The target is an OsmC family protein from Candidatus Binatus sp.

Target sequence: MPATDSSQEPRHHRDVTVDAVGNSLNAEVKYGAMRWRLSGEDPAALDPVSSFLGALGGCLLMSLRVAARVRKVELGRSSVHVRANEKGHLREIKVELQVESNANDEQLHRLVEVAERGCHIRNLIRDEIAFGLTVTRISALRAASEEHG

Starting minibinder: QIDIDKFAQASSNKKNGYRYALRRPDGSVVPKQRTKEEVEAFDKIPDESSGLSDKELVELIKKIL

The predicted pose of the binder on its target:
Amino acid sequence: MPATDSSQEPRHHRDVTVDAVGNSLNAEVKYGAMRWRLSGEDPAALDPVSSFLGALGGCLLMSLRVAARVRKVELGRSSVHVRANEKGHLREIKVELQVESNANDEQLHRLVEVAERGCHIRNLIRDEIAFGLTVTRISALRAASEEHG
Amino acid sequence: QIDIDKFAQASSNKKNGYRYALRRPDGSVVPKQRTKEEVEAFDKIPDESSGLSDKELVELIKKIL
Repeated sequence: MPATDSSQEPRHHRDVTVDAVGNSLNAEVKYGAMRWRLSGEDPAALDPVSSFLGALGGCLLMSLRVAARVRKVELGRSSVHVRANEKGHLREIKVELQVESNANDEQLHRLVEVAERGCHIRNLIRDEIAFGLTVTRISALRAASEEHG
Repeated sequence: QIDIDKFAQASSNKKNGYRYALRRPDGSVVPKQRTKEEVEAFDKIPDESSGLSDKELVELIKKIL
């Protein structure tokens, strides 16, 4: 029996290497075969704080989809927008989840609540940081109905 | 008159329960709040969909992700 069983430890690979690029404020992140760049100086590149916001959004979105799958609630398209205000210290994070679903409001709020509780990255954010979560129902799965008024 | 940002900012405030704001496509907002007691009750009750309580589902999410 192998020492590692991927079905029992699905995220054993939480091990990244980040290499400086010369004397610049650029770095290359390596995770397995994946490579991507972070920059503290290039406005066209992803900065570390924005990368963290992306990880937070991804974690919340994936947690929501796991919860929905387990509860047999169909979700259509979904996305997340994450914003942070930073004035010397990170003080506030605002998250807007956008989701297509036929779930009623109570089911959806319950799913979002368990998703937030289950999100590793959310759980690492200090209580002192103001954290807001809004859920926007894009439309019901059965169709967006547009009435131009 | 609900200030959506102010209401939603209490979502992680376990002292006041869990609060989320649902925004509908027409821009209207449905505030939702579950008390700590309601959350704890659902943590103990197996859901018919999977047989998992909310707490068990939280733990499953943490295990998968």

None of these binders has been made or tested, so every structure and binding effect is a computed prediction.

Trial 1. What does I64->M do in the binder's third helix?

Prediction: Predicted binding is essentially unchanged, and the starting design remains the incumbent. Both side chains rest against target V66, which seems to accept either greasy partner.

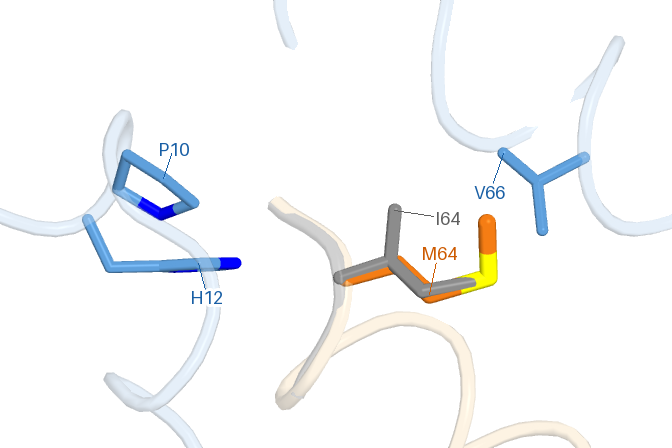
I64->M near target P10, H12 and V66, with the old side chain gray, the new one orange and target residues blue. In every panel, a dashed line is a polar contact in that particular model; the description keeps to bonds found in a majority of the models.

Trial 2. What about S53->T, in the loop before that helix?

Prediction: The mutation is predicted to be harmless, but is not kept. Binder S53 hydrogen-bonds through its backbone to target R71, which threonine only grazes. New hydrogen bonds from binder S11 and S12 may compensate.

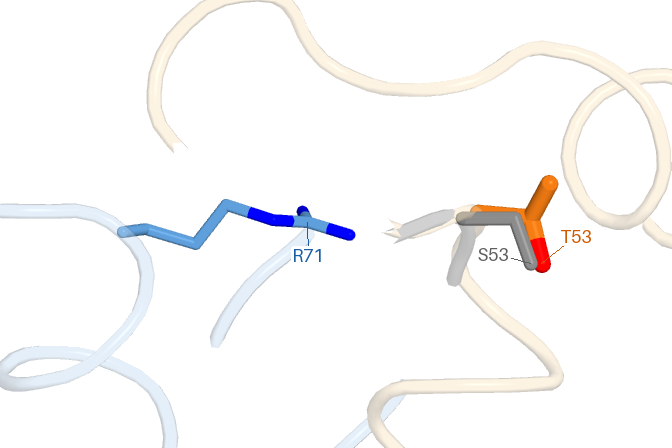
S53->T beside target R71.

Trial 3. How does Y20->K/V39->K fare, in the first strand and second helix?

Prediction: Predicted binding is reduced. Binder Y20 lies against target H109, V112, E113 and L133 and hydrogen-bonds to E116. Lysine holds none of these contacts, and the binder moves. Position 39 still meets target E113, so losing the ring is the likelier cause.

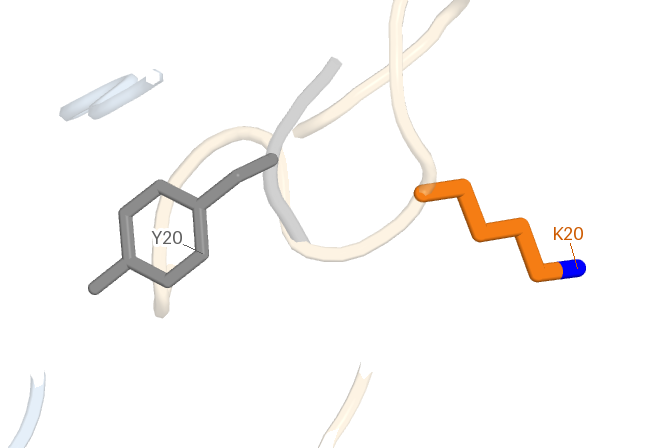
Y20->K, with the old binder overlaid on the new pose.

Trial 4. What follows from S11->N/K63->M, in a loop and the third helix?

Prediction: Predicted binding stays about level, and the incumbent stands. Binder S11 only brushes target G132 and L133, while N11 and both residues at 63 lack a lasting partner, so little seems at stake.

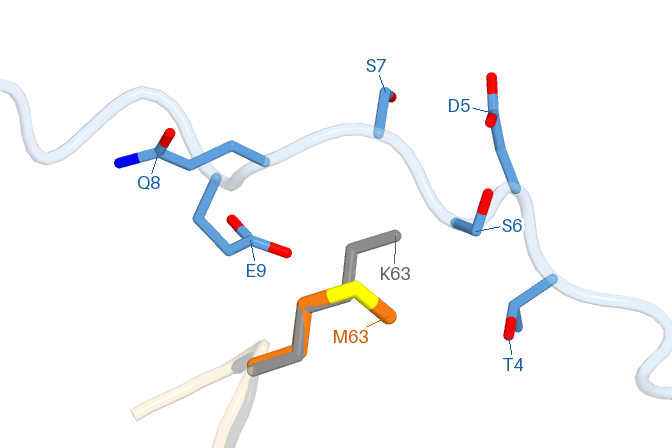
K63->M near target T4 through E9.

Trial 5. What is the effect of S12->N/R34->T, in a loop and the second strand?

Prediction: Predicted binding is improved, and both mutations enter the incumbent. Binder N12 turns a faint contact with target E116 into a hydrogen bond. Binder T34 trades a salt bridge to target E113 for a hydrogen bond and removes a positive charge beside target R110. Either the added bond or the eased repulsion could be responsible.

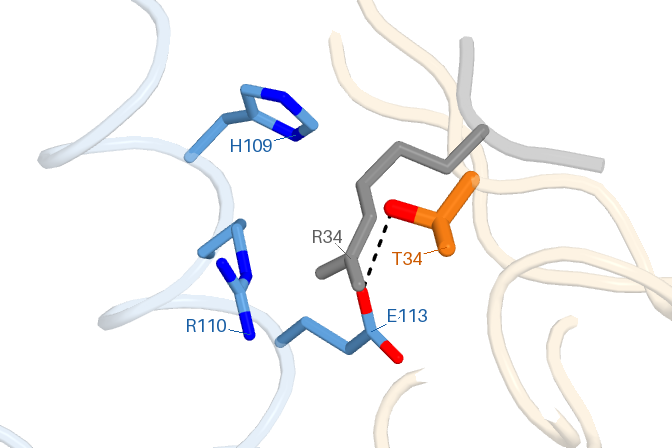
R34->T among target H109, R110 and E113.

Trial 6. How does the loop mutation A10->P turn out?

Prediction: It is a predicted loss. Alanine skims target F131, whereas proline meets E92, A130 and F131. However, binder A21 loses its backbone hydrogen bond to target L133 and its contact with T134. A stiffer loop may disturb the strand pairing.

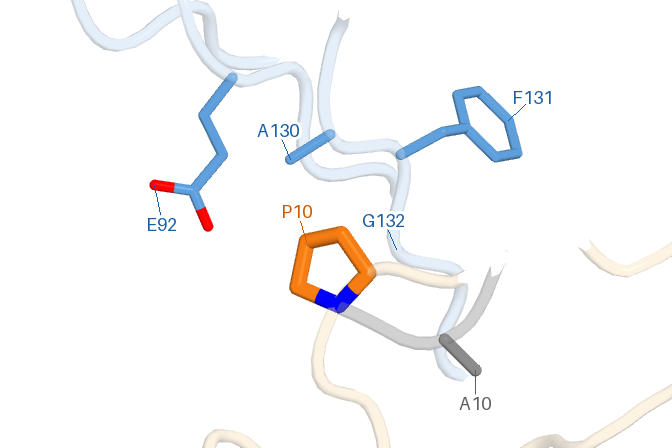
A10->P near target E92, A130, F131 and G132.

Trial 7. What happens with A21->H/P25->I, in and just after the first strand?

Prediction: Predicted binding is sharply reduced. In the incumbent, A21 pairs with the backbone of target L133 and V135, and P25 leans on target R137 and S139. The mutant cannot be placed reliably, leaving no new contacts to interpret.

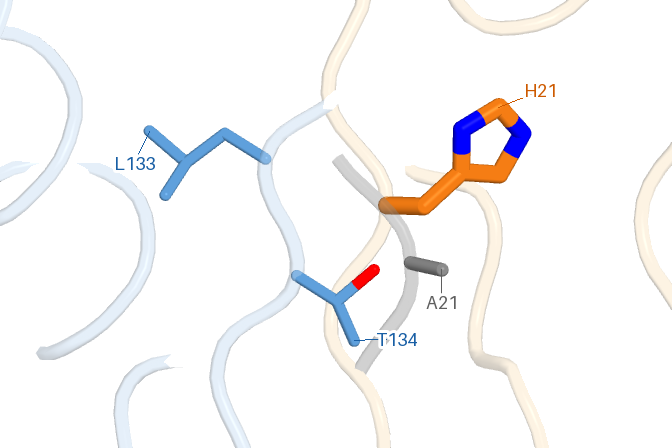
A21->H beside target L133 and T134.

Trial 8. What if A10->P/F42->Y alters the loop and second helix together?

Prediction: The pair is predicted to be very harmful. Binder Y42 keeps phenylalanine's contact with target R110 and adds a hydrogen bond to E106. With P10 against target F131, binder A21 again lets go of target L133 and T134. The contacts do not explain why the loss exceeds that of proline alone.

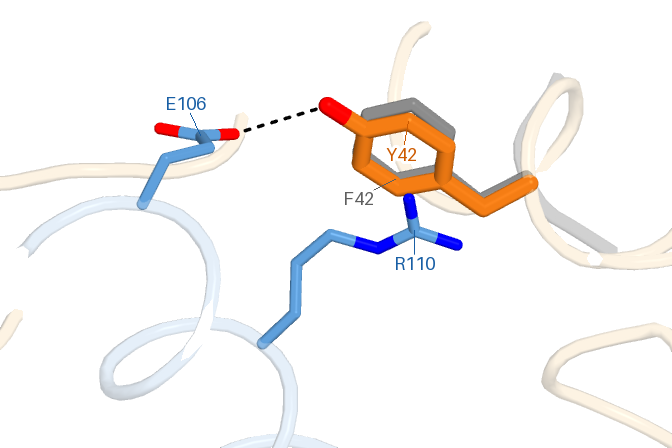
F42->Y beside target E106 and R110.

Trial 9. What comes of A8->P/Q9->F/K32->P/K63->S, spread along the binder?

Prediction: A large predicted loss results. Binder K32 gives up its salt bridge to target E106, position 9 moves from target A130 to E113 and R117, and the binder sits differently. Prolines lack a backbone hydrogen-bond donor and may distort the first helix and second strand, though no mutation is isolated.

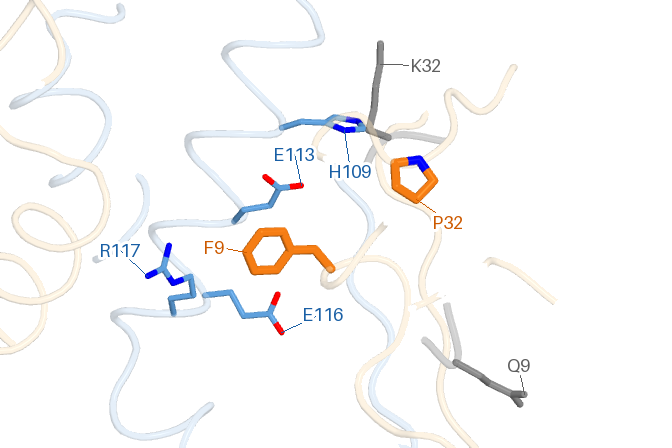
Q9->F/K32->P near target H109, E113, E116 and R117, with the old binder overlaid on the new pose.

Trial 10. How does I4->A/F42->Y/L57->E/K63->S fare, across all three helices?

Prediction: The set is predicted to boost binding, and all four mutations are carried forward. Binder E57 loses leucine's contact with target A67 but keeps V70, R71 and V114, adding a salt bridge to R71. Binder Y42 still meets target R110, while binder A4 and S63 make little or no contact. The charge pair is a plausible contributor, but this trial cannot assign credit.

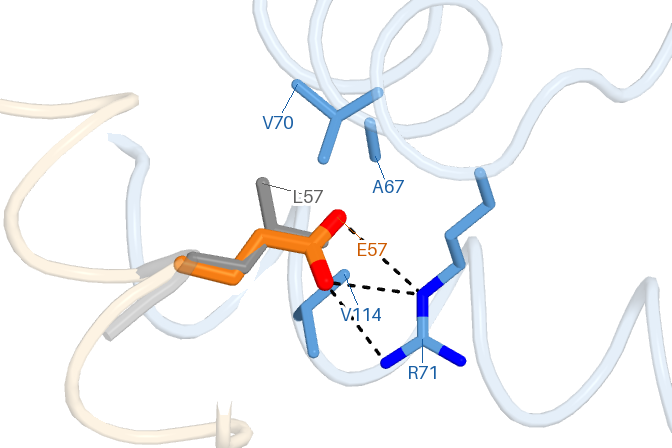
L57->E among target A67, V70, R71 and V114.

Trial 11. What does Y20->L do in the first strand?

Prediction: It is predicted to diminish binding. Leucine retains target H109, V112 and L133 and reaches V135, but loses E113 and the hydrogen bond to E116. Hydrophobic contact alone apparently falls short at this partly polar site.

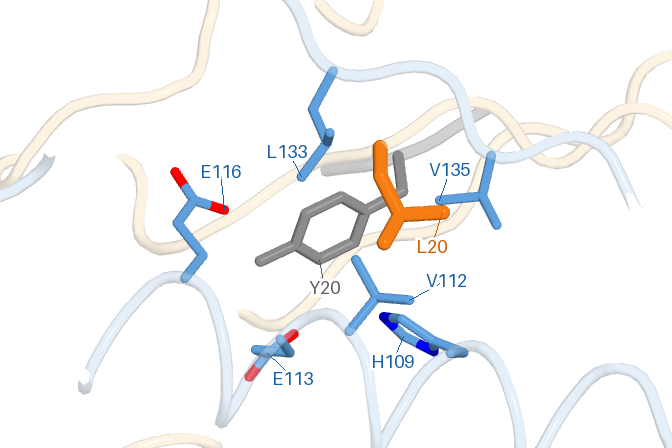
Y20->L among target H109, V112, E116 and L133.

Trial 12. What about the reversal E57->L in the third helix?

Prediction: Predicted binding is reduced, so E57 stays. Leucine regains target A67 but forfeits the salt bridge to R71. This single change supports a role for glutamate in the earlier gain, probably through its charge.

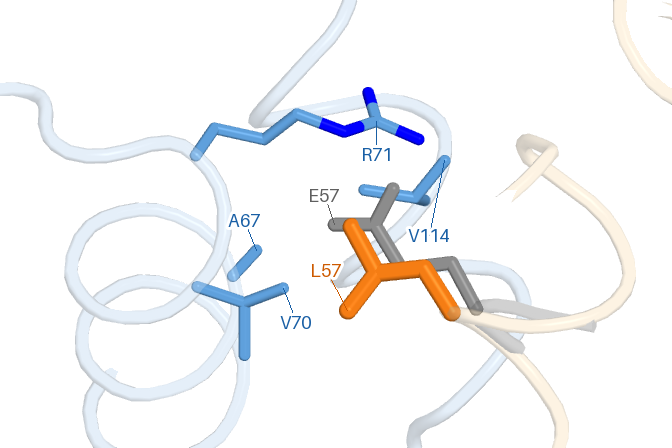
E57->L among target A67, V70, R71 and V114.

Trial 13. What follows from Y20->R/L65->K, in the first strand and at the binder's end?

Prediction: The pair is predicted to be harmful. Binder R20 forms a salt bridge with target E116 and hydrogen bonds to H109 and L133, but loses E113. Binder K65 leaves target M62 and S63 and sits by positively charged R14. Repulsion there, the missing ring, or both may outweigh the new bonds.

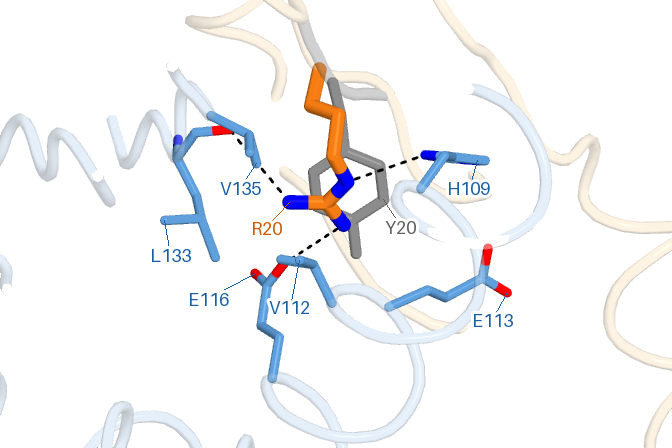
Y20->R among target H109, V112, E116 and L133.

Trial 14. How does the scattered set N12->P/K32->G/V39->I/L65->R turn out?

Prediction: The predicted loss is large, and no trustworthy bound arrangement emerges. In the incumbent, N12 bonds to target E116, K32 to target E106, and L65 rests on target M62 and S63. Disturbing all three may be too much, but the cause is uncertain.

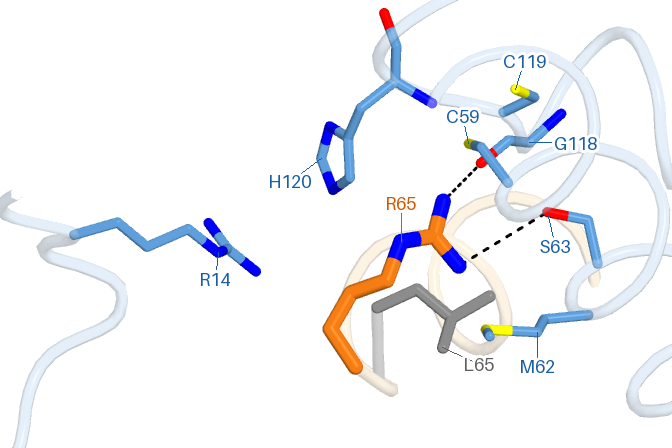
L65->R near target R14, M62, S63 and H120.

Trial 15. What is the effect of K36->P in the second helix?

Prediction: It is predicted to be helpful and joins the incumbent. Neither residue has a steady hold on the target, and binder Y20 merely adds contact with target E116, so the interface explains little. Proline may steady the start of the helix, where its rigid ring is often tolerated.

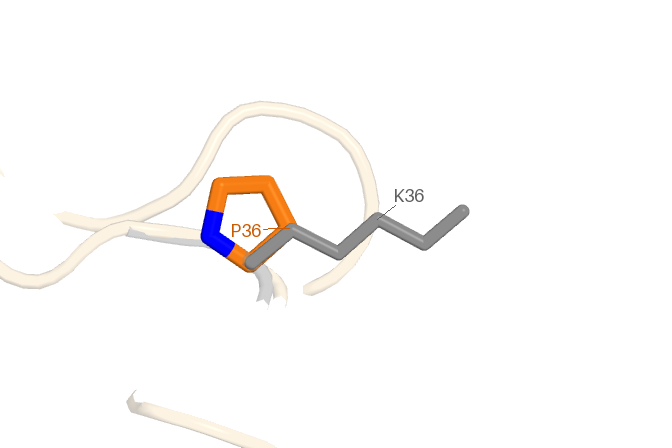
K36->P, with no target residue close enough to draw.

Trial 16. What comes of A4->I/Y20->Q/E57->L/E59->D, in two helices and the first strand?

Prediction: Predicted binding is reduced. Binder Q20 hydrogen-bonds to target H109 but loses E113 and E116, and binder L57 again lacks the salt bridge to target R71. Positions 4 and 59 hardly engage the target, so positions 20 and 57 are the likelier causes.

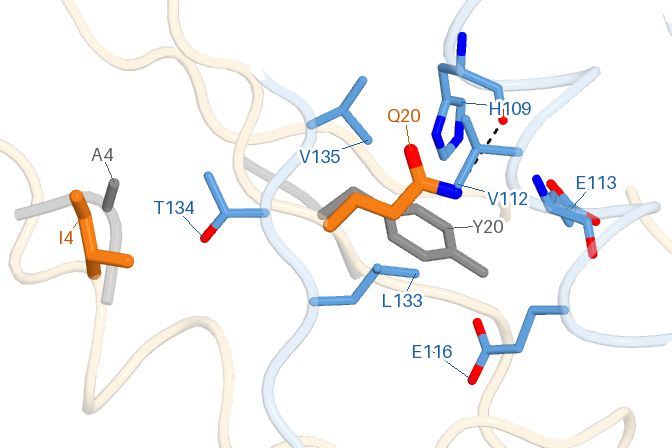
Y20->Q/A4->I near target H109, V112, E116, L133 and T134.

Trial 17. What does A21->H do alone?

Prediction: A predicted loss follows, milder than with P25->I alongside. The backbone bond to target V135 survives, but binder P25 loses target S139 and binder K32 loses target D105. The larger side chain may nudge the paired strand.

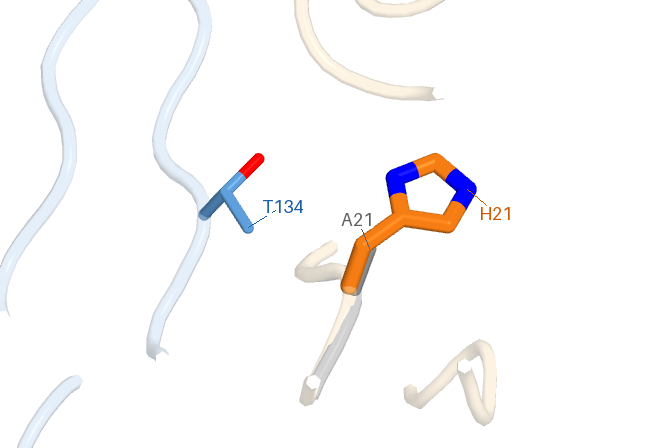
A21->H beside target T134.

Trial 18. How does R23->M fare in the same strand?

Prediction: The mutation is predicted to diminish binding. Methionine keeps the backbone bonds to target V135 and R137 and the contact with T136, and also leans on V135. Only binder P25's contact with target S139 disappears, which leaves the result largely unexplained.

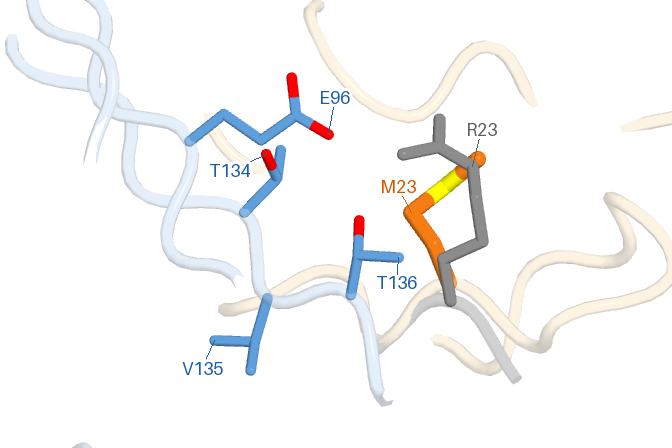
R23->M near target E96, T134, V135 and T136.

The best design comes from trial 15 and carries I4->A/S12->N/R34->T/K36->P/F42->Y/L57->E/K63->S. Its predicted binding is greatly improved over the start, and its interface is modelled with confidence.

Final sequence: QIDADKFAQASNNKKNGYRYALRRPDGSVVPKQTTPEEVEAYDKIPDESSGLSDKEEVELIKSIL

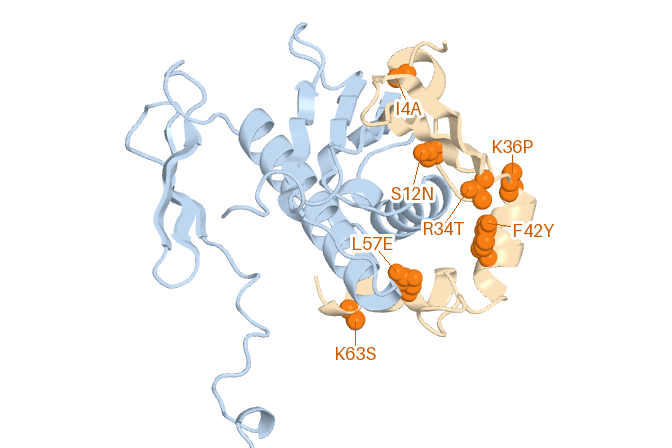
The final complex, with the target pale blue, the binder pale orange and side chains that differ from the start as orange spheres.

What does this target want from a binder?

The predictions favor a strand paired with the backbone of target V135 and R137, carrying tyrosine at 20, small alanine at 21 and arginine at 23. Tyrosine offers both a ring for target V112 and L133 and a hydroxyl for E116. In the third helix, acidic binder D54 and E57 meet target R71, while hydrophobic binder V58, I61, I64 and terminal L65 cover the target's helices. Methionine also serves at 64. Neutral polar residues at 12 and 34 are favored as a pair, as is proline at 36.

The predictions argue against replacing binder Y20, and against proline at 10, histidine at 21, methionine at 23 or leucine at 57. Positive charge at 65 and proline or glycine at 32 also look unfavorable, though they appear only alongside other mutations.